# Shaping a minibinder against a bacterial cAMP-binding domain

A phenylalanine juts from a long helix on this target, flanked along the helix by leucines and serines, and the starting binder lays two of its own helices around it. The target, from Bacillales, is annotated as a cAMP-binding domain of the kind found in CRP and in the regulatory subunits of cAMP-dependent protein kinases. Every structure and outcome here is a model's prediction, not an experimental result.

Target sequence: MKFLSDQAVNTTYLEQIQMKYKLSNCKIRWLEFTSGELICQQGNPLEYIYFLVKGKVKIYTTSPEGRQLIVAFNRPLEVFGDVELIQNGHLLNTVEAVTPIVVGRISVIEANRLRATSDLDSTLLDIVSRKFLTKSTTLSFHLLHPTDVRFASYLYSITHDENGNCVQKKIASKDLKEIAGFINTTVRHQNRILHSFQKEGIIERIRGGLLLKSPSQLKDKANDNLYEIQ

Starting binder: HISRKDVKRVVDFLERFGSLVKLEGGKLFVSEKELDEEEKEFNDIINDIDNGNLPQLVELKKNFQDFLPVLKAFVKKQAAQ

This is the structural model for those sequences.
């Protein structure tokens, strides 16, 4: 991660945060993260509230057995640490950059100051309630939808940026192995799907991973049921 | 008007309810007993704190009503193998 000066960030980011979250007179520090870096790690103490203003993240939970399950892919404008702030708890999820991202952050001390001097908790409830919709939709997706649709949706989400542009066509074998866990399937079932997608020309197996050949066919397989509900 | 303590009660409930879908033995699992308990808790929370259709709770109640049948259908499917 790298700190950014105020002059290095788009001047509208602060205004967007202040408008959506009804914040005023807050001290925001700007950071950038590269793809694969963790913004938040499950189980760590809450130290900062983060505002995603550029790029895309994935949010996931890890079970006690070490199994990971996707909760959501988030695009701007989103906040992290809001649930844990209200609960006075440790971080519930891991937040990982899918693309390069820019975040603004405030300390928990600053956030609690704002809660004491405004109706921020009412706004936080609205935010958490909307996140519940996202989480329940993702869980419904896991429970009710075929594995090939879930795989296509996940693969689409990690290959496309926040604007829907395909920015990554190569998936390393390590990342491919992780997908089976995130969408709650077996490696064997995922391999059958990969074979089918290759036969259809959607992907090609290559040394060290796979190549996405047809982003448009991939999107069609996902049937627009993406983990990125807004 | 909703108190800070009532906000926390709702948020704590939402986190518990969202955690009803678990990974056990590499499979998704929902306990019918836990689902029934949390449905009752939701109704108790609403009865205790929603005195006049608080705007913050309108969307939440709708989302809960939409999601609950999905979980109940999964529990029924799970029992049938």
């Amino acid at each position: 991660m790298k700190f950014l000066s105020d002059q290095a960030v788009n001047t509208t980011y602060l205004e967007q945060i202040q408008m959506k979250y009804k914040l005023s007179n807050c001290k925001i520090r700007w950071l950038e993260f590269t793809s694969g870096e963790l913004i938040c790690q499950q189980g760590n103490p809450l130290e900062y509230i983060y505002f995603l203003v550029k790029g895309k993240v994935k949010i996931y939970t890890t079970s006690p057995e070490g199994r990971q399950l996707i909760v959501a892919f988030n695009r701007p404008l989103e906040v992290f640490g809001d649930v844990e702030l209200i609960q006075n708890g440790h971080l519930l999820n891991t937040v990982e950059a899918v693309t390069p991202i820019v975040v603004g952050r405030i300390s928990v001390i600053e956030a609690n100051r704002l809660r004491a001097t405004s109706d921020l908790d009412s706004t936080l409830l609205d935010i958490v309630s909307r996140k519940f919709l996202t989480k329940s939709t993702t869980l419904s997706f896991h429970l009710l939808h075929p594995t090939d649709v879930r795989f296509a949706s996940y693969l689409y989400s990690i290959t496309h940026d926040e604007n829907g542009n395909c920015v990554q066509k190569k998936i390393a074998s390590k990342d491919l192995k992780e997908i089976a866990g995130f969408i709650n399937t077996t490696v064997r079932h995922q391999n059958r799907i990969l074979h089918s997608f290759q036969k259809e020309g959607i992907i090609e197996r290559i040394r060290g991973g796979l190549l996405l050949k047809s982003p448009s066919q991939l999107k069609d397989k996902a049937n627009d049921n993406l983990y990125e509900i807004q | 008007h909703i108190s800070r303590k009532d906000v926390k009660r709702v948020v704590d409930f939402l986190e518990r309810f969202g955690s009803l879908v678990k990974l056990e033995g590499g499979k998704l699992f929902v306990s019918e007993k836990e689902l029934d308990e949390e449905e009752k808790e939701f109704n108790d929370i609403i009865n205790d704190i929603d005195n006049g259709n608080l705007p913050q709770l309108v969307e939440l109640k709708k989302n809960f009503q939409d999601f609950l049948p999905v979980l109940k259908a999964f529990v029924k499917k799970q029992a049938a193998q």

That phenylalanine is the target's Phe132. The binder has 81 residues, so any higher number belongs to the target, and lower numbers are the binder's unless stated otherwise. Each trial mutates the reference, meaning the best binder so far.

## 1. Positions 19 and 28

We change serine 19 to tryptophan in helix 1 and leucine 28 to isoleucine in a loop. Ser19 grazes the target's Lys135, while Leu28 rests against His142, Leu143 and Asn184.

The variant is predicted to be a weaker hit than the reference. Trp19 reaches the target's Ser63, but Ile28 loses Leu143, and Leu23 leaves the target's Arg67. The lost packing may outweigh the gain.

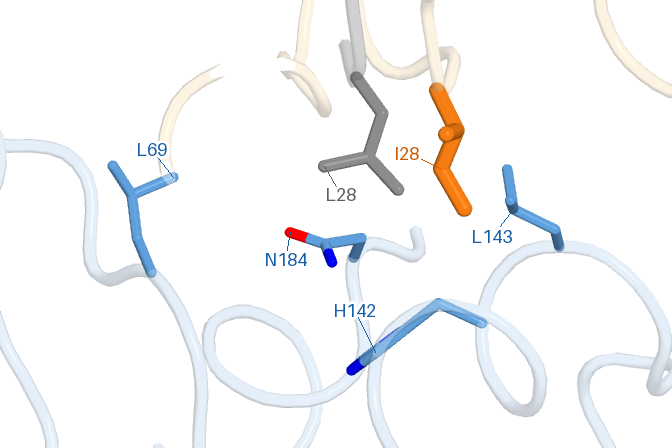
Leucine 28 to isoleucine near the target's His142, Leu143 and Asn184, with the old side chain gray, the new one orange and target residues blue. Dashes in these pictures mark polar contacts in a single prediction; some don't hold up in repeat predictions, and the text doesn't count them.

## 2. Positions 7 and 63

Next come valine 7 to leucine in helix 1 and asparagine 63 to histidine in helix 3. Val7 touches the target's Ile86, Asp121 and Leu125; Asn63 touches Phe132 and Leu133.

With these mutations, engagement will likely be enhanced, and both carry forward. Leu7 adds Leu124, suggesting that its longer side chain fills this greasy hollow better. His63 keeps the same partners. Nearby, His1 gains a hydrogen bond to Asp119, while Arg4 loses one to the backbone of Arg115.

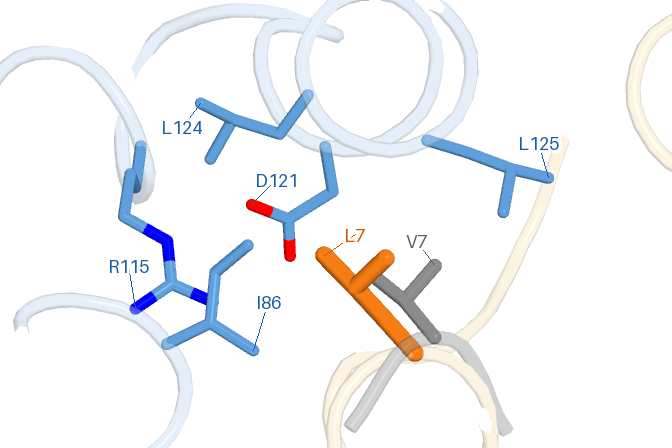
Valine 7 to leucine among the target's Ile86, Asp121, Leu124 and Leu125.

## 3. Positions 7 and 64

This trial pairs leucine 7 to tyrosine with phenylalanine 64 to tryptophan. Leu7 occupies the hollow by the target's Ile86, and Phe64, in helix 3, leans on Phe132.

The pair strongly disfavors predicted binding, and no reliable bound arrangement emerges. Both replacements are bulkier, so crowding at either site is plausible.

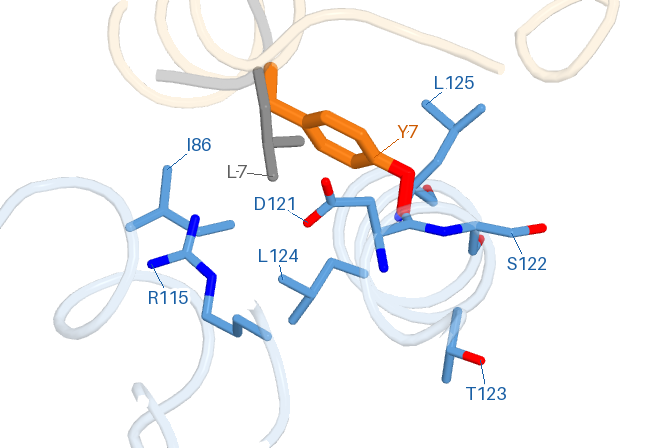
Leucine 7 to tyrosine with the target's Ile86, Arg115 and Asp121 through Leu125.

## 4. Positions 7 and 74

Here we try leucine 7 to asparagine and phenylalanine 74 to tryptophan. Leu7 lies against the target's Ile86, Leu124 and Leu125, and Phe74, late in helix 3, meets Leu143.

This binder is expected to bind far less avidly than the reference, and its placement is uncertain. Burying a polar amide among hydrocarbon side chains is probably costly, though the larger ring at 74 could also be responsible.

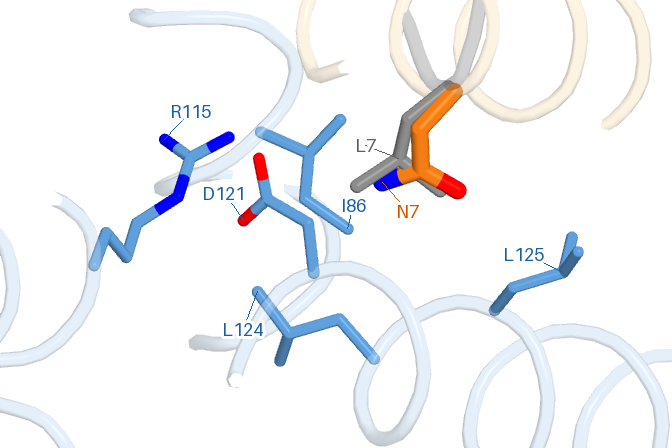
Leucine 7 to asparagine, overlaid on the earlier design's pose, near the target's Ile86, Leu124 and Leu125.

## 5. Positions 7, 24 and 67

The mutations are leucine 7 to methionine, glutamate 24 to methionine and phenylalanine 67 to valine. Leu7 sits in its hollow, loop residue Glu24 has no lasting partner, and Phe67 in helix 3 covers the target's Ser136 and Leu139.

In the prediction, this binder falls far short of the reference. Met7 keeps leucine's partners and Met24 stays free, but Val67 cannot reach Leu139. Losing the ring is a reasonable suspect, although contacts at the binder's first residues disappear too.

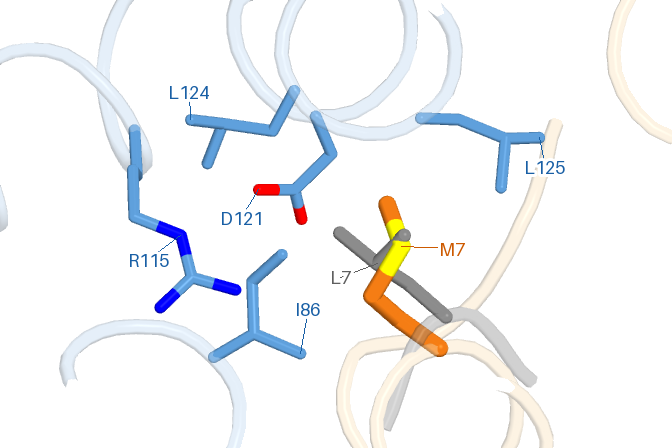
Leucine 7 to methionine beside the target's Ile86, Asp121, Leu124 and Leu125.

## 6. Positions 2 and 4

At the binder's N-terminus, we change isoleucine 2 to glutamine and arginine 4 to asparagine. Ile2 touches the target's Asp121 and Leu125; Arg4 lies against Arg115 despite their shared positive charge.

The variant's modelled binding is far poorer than the reference's. Gln2 finds no stable partner, Asn4 only brushes Asp121, and Leu7 loses Leu124. Packing at this end seems to matter more than relieving the repulsion.

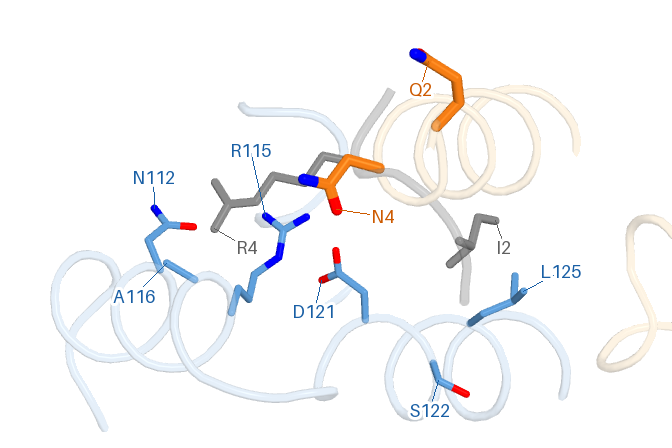
Arginine 4 to asparagine and isoleucine 2 to glutamine near the target's Arg115, Asp121 and Leu125.

## 7. Positions 11 and 18

Helix 1 takes valine 11 to alanine and glycine 18 to phenylalanine. Val11 contacts the target's Val83, Ile86, Gln87 and Val128, while Gly18 barely reaches Lys135 and Leu139.

The result is a stronger predicted hit and becomes the reference. Ala11 retains only Ile86, but Phe18 spreads across Phe132, Lys135, Ser136 and Leu139. The ring may fill a gap while alanine lets the helix settle; their contributions cannot be separated.

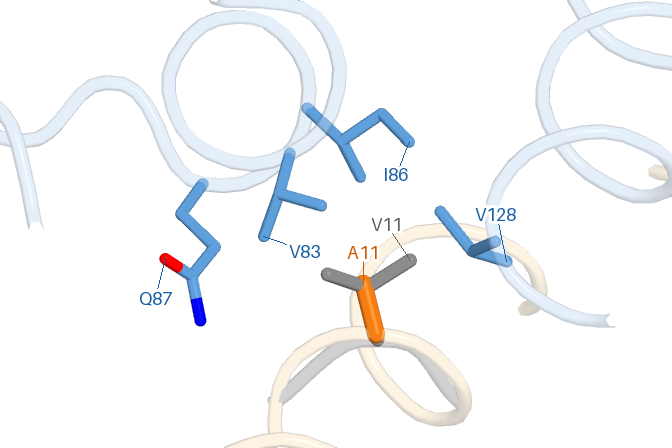
Valine 11 to alanine facing the target's Val83, Ile86, Gln87 and Val128.

## 8. Positions 1, 18 and 60

We combine histidine 1 to methionine, phenylalanine 18 to lysine and leucine 60 to histidine. His1 skims the target's Asp119 and Ser122, and Phe18 covers the patch from Phe132 to Leu139. Leu60, in helix 3, touches Ser129 and Phe132.

Engagement will likely be preserved, and the reference stays. Met1 meets Asp119. Lys18 keeps most of the ring's partners, presumably through its hydrocarbon stem, though its charge nears Lys135. His60 leaves Phe132 but hydrogen-bonds to Asp126, and Glu59 forms a salt bridge with Arg130, so polar gains may offset the losses.

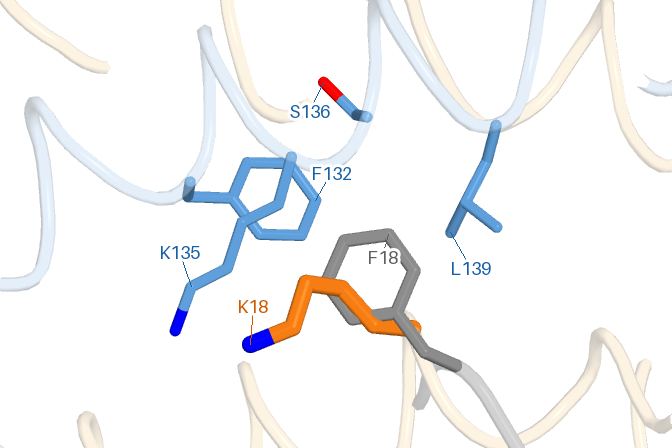
Phenylalanine 18 to lysine against the target's Phe132, Lys135, Ser136 and Leu139.

## 9. Positions 21 and 71

Now we test valine 21 to phenylalanine and leucine 71 to isoleucine. Val21 in helix 1 touches the target's Leu139, and Leu71 in helix 3 grazes Leu143.

The pair is predicted to be binding-neutral and is not kept. Both new side chains contact Leu139, while Phe18 loses it. They appear to redistribute packing without improving it.

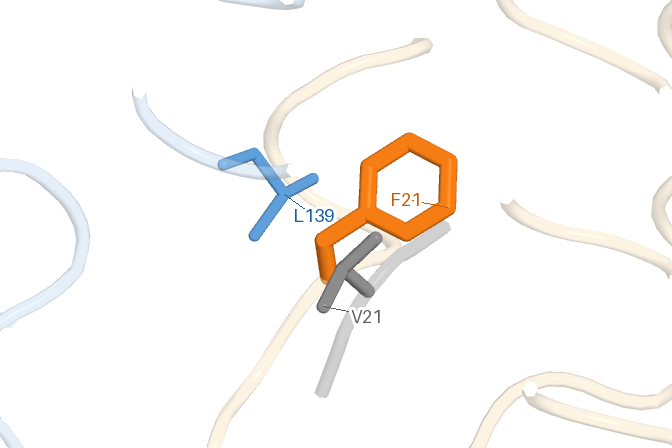
Valine 21 to phenylalanine next to the target's Leu139.

## 10. Positions 8 and 60

This trial makes lysine 8 to tyrosine and leucine 60 to valine. Lys8 in helix 1 rests on the target's Gln87. Leu60 touches Phe132 and Ser129, with a backbone hydrogen bond to the latter.

By the prediction, this binder should bind much less avidly. Tyr8 shifts to Ile86, and Asp12 loses its hydrogen bond to Gln87. Val60 keeps only its packing against Ser129. His60 also left Phe132, but offered a new hydrogen bond that valine's side chain cannot, which may partly explain the difference.

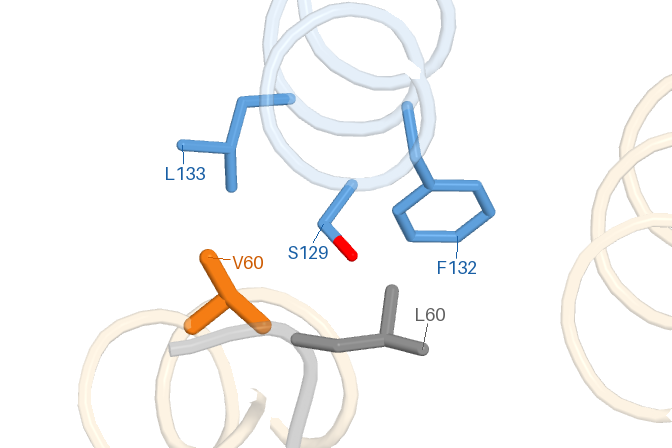
Leucine 60 to valine near the target's Ser129, Phe132 and Leu133.

## 11. Positions 14, 54 and 70

The mutations are leucine 14 to isoleucine, leucine 54 to arginine and valine 70 to alanine. Leu14 in helix 1 touches the target's Val128 and Phe132, loop residue Leu54 brushes Leu125, and Val70 in helix 3 meets Ser140 and Leu144.

Computationally, this binder performs like the reference, which stays. Ile14 keeps the same partners, Arg54 settles against Leu125, and Ala70 loses touch. Gains and losses may cancel.

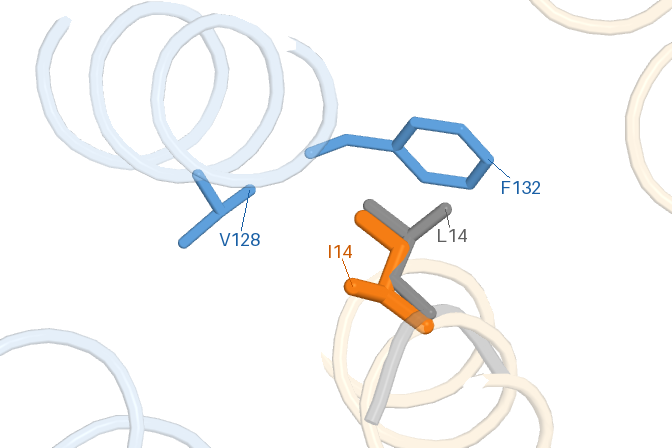
Leucine 14 to isoleucine beside the target's Val128 and Phe132.

## 12. Positions 17, 23 and 59

We try phenylalanine 17 to leucine, leucine 23 to phenylalanine and glutamate 59 to aspartate. Phe17 in helix 1 touches the target's Phe132, and loop residue Leu23 touches the target's Arg67. Glu59 in helix 3 sits near the similarly negative Asp126.

The variant's predicted binding underperforms the reference. Leu17 still meets Phe132, Phe23 spreads over the target's Ser63, Arg67 and Leu69, and Asp59 has no steady partner. Gln56 loses its hold on Ser122 and Asp126. That loss, or giving up the ring at 17, could be the cost.

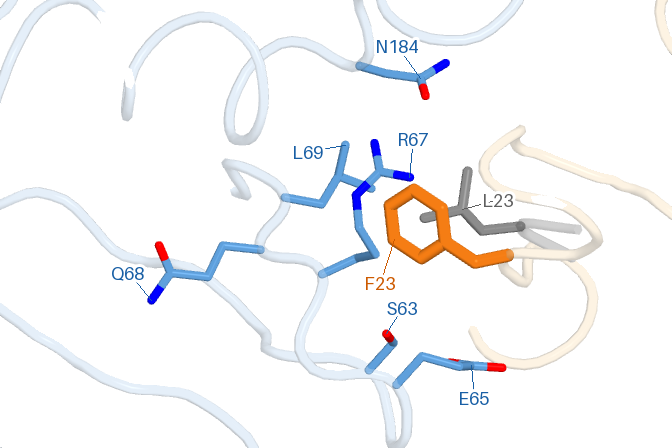
Leucine 23 to phenylalanine near the target's Ser63, Arg67 and Leu69.

## 13. Positions 14 and 67

Next are leucine 14 to tryptophan and phenylalanine 67 to glutamine. Leu14 contacts the target's Val128 and Phe132; Phe67 covers Ser136 and Leu139.

This is a weaker predicted hit. Trp14 adds Val83, Lys135 and a hydrogen bond to the backbone of Val128. Gln67 hydrogen-bonds to Ser140 but, like Val67, abandons Leu139. The new bonds may not repay that lost hydrophobic cover, or tryptophan may be too bulky.

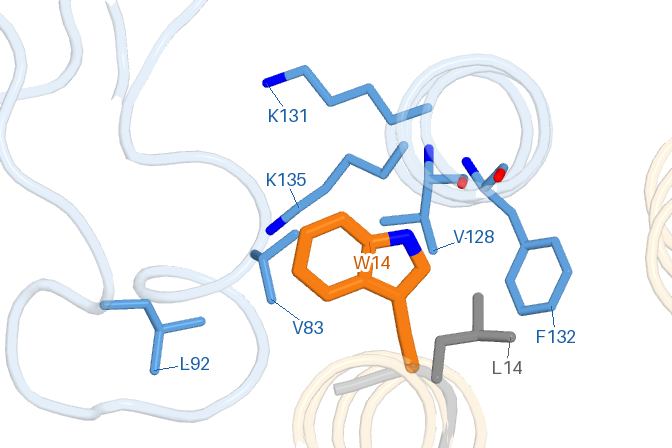
Leucine 14 to tryptophan among the target's Val83, Val128, Phe132 and Lys135.

## 14. Positions 14, 51 and 59

Here we make leucine 14 to valine, asparagine 51 to proline and glutamate 59 to asparagine. Leu14 touches the target's Val128 and Phe132, Asn51 sits in a loop without a partner, and Glu59 is near Asp126.

Engagement will likely be enhanced, and all three join the reference. Val14 keeps only Phe132, Pro51 stays clear of the target, and Asn59 grazes Ser129. Leu23 moves onto Leu139 and Leu143. Removing a negative charge near Asp126, which Asp59 did not do, may help, as may stiffening the loop with proline.

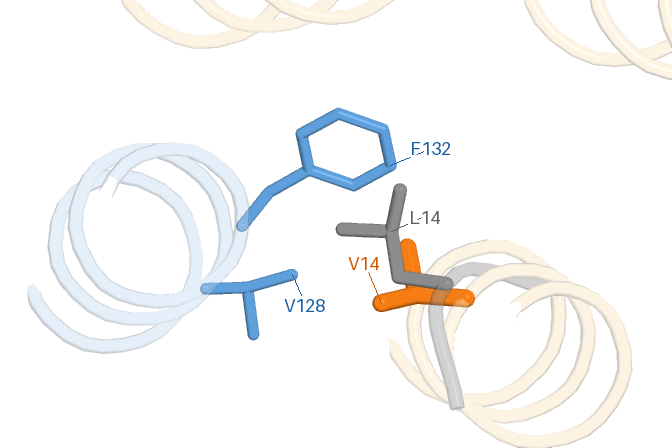
Leucine 14 to valine by the target's Val128 and Phe132.

## 15. Positions 4 and 17

We change arginine 4 to lysine and phenylalanine 17 to glutamine. Arg4 lies against the target's Arg115, and Phe17 against Phe132.

This binder is expected to bind less avidly than the reference. Lys4 only skims Arg115 and Asp121. Gln17 still touches Phe132, but Phe18 loses both Phe132 and Ser136. Arginine's flat tip and phenylalanine's ring may each stack in ways their replacements cannot.

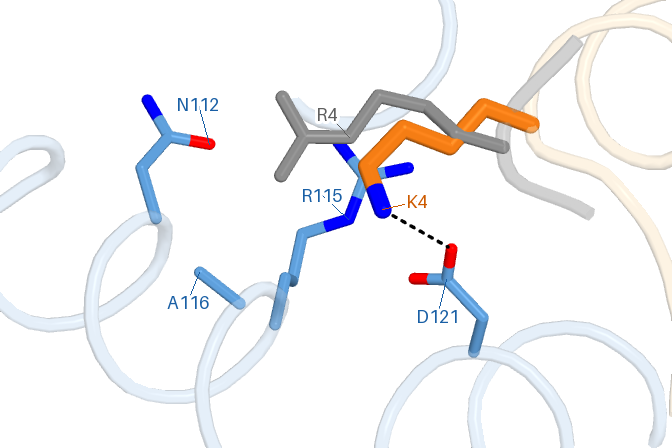
Arginine 4 to lysine near the target's Arg115 and Asp121.

## What this target wants

The best design comes from trial 14. It is predicted to bind far better than the start, with a confidently modelled interface, and carries Leu7, Ala11, Val14, Phe18, Pro51, Asn59 and His63.

Final binder: HISRKDLKRVADFVERFFSLVKLEGGKLFVSEKELDEEEKEFNDIINDIDPGNLPQLVNLKKHFQDFLPVLKAFVKKQAAQ

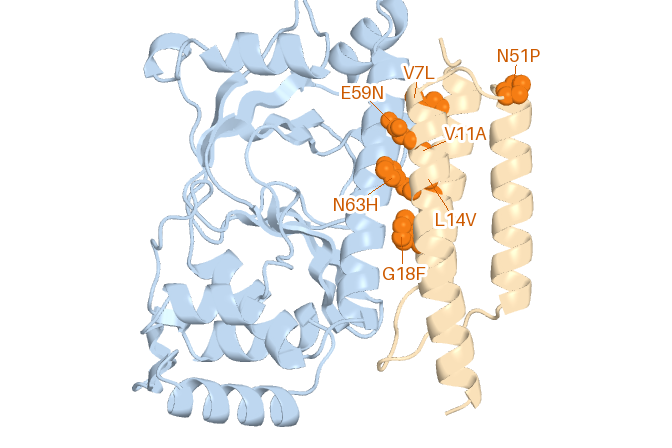
The final complex, with the target pale blue, the binder pale orange and side chains that differ from the start as orange spheres.

Mutations always came in groups, so each preference is an inference. The predictions favor surrounding the target's Phe132 with binder positions 14, 17, 18, 60, 63 and 64. That means a modest aliphatic side chain at 14, phenylalanine at 17 and 64, leucine at 60 and histidine at 63. Position 18 suits a ring, though lysine is tolerated in one combination, as is histidine at 60.

At one end of the site, they favor leucine at 7 in the hollow formed by the target's Ile86, Leu124 and Leu125. Ile2 and Arg4 support it, with a small residue at 11 and polar partners for Gln87. At the other end, Phe67 covers Leu139, while Leu23, Leu28 and Phe74 meet Leu143. An uncharged residue at 59 suits the neighborhood of Asp126.

The predictions argue against bulky or polar side chains at 7, giving up the rings at 17 and 67, and replacing Ile2 or Arg4. Every variant that introduces tryptophan also fares worse, even where it gains contacts.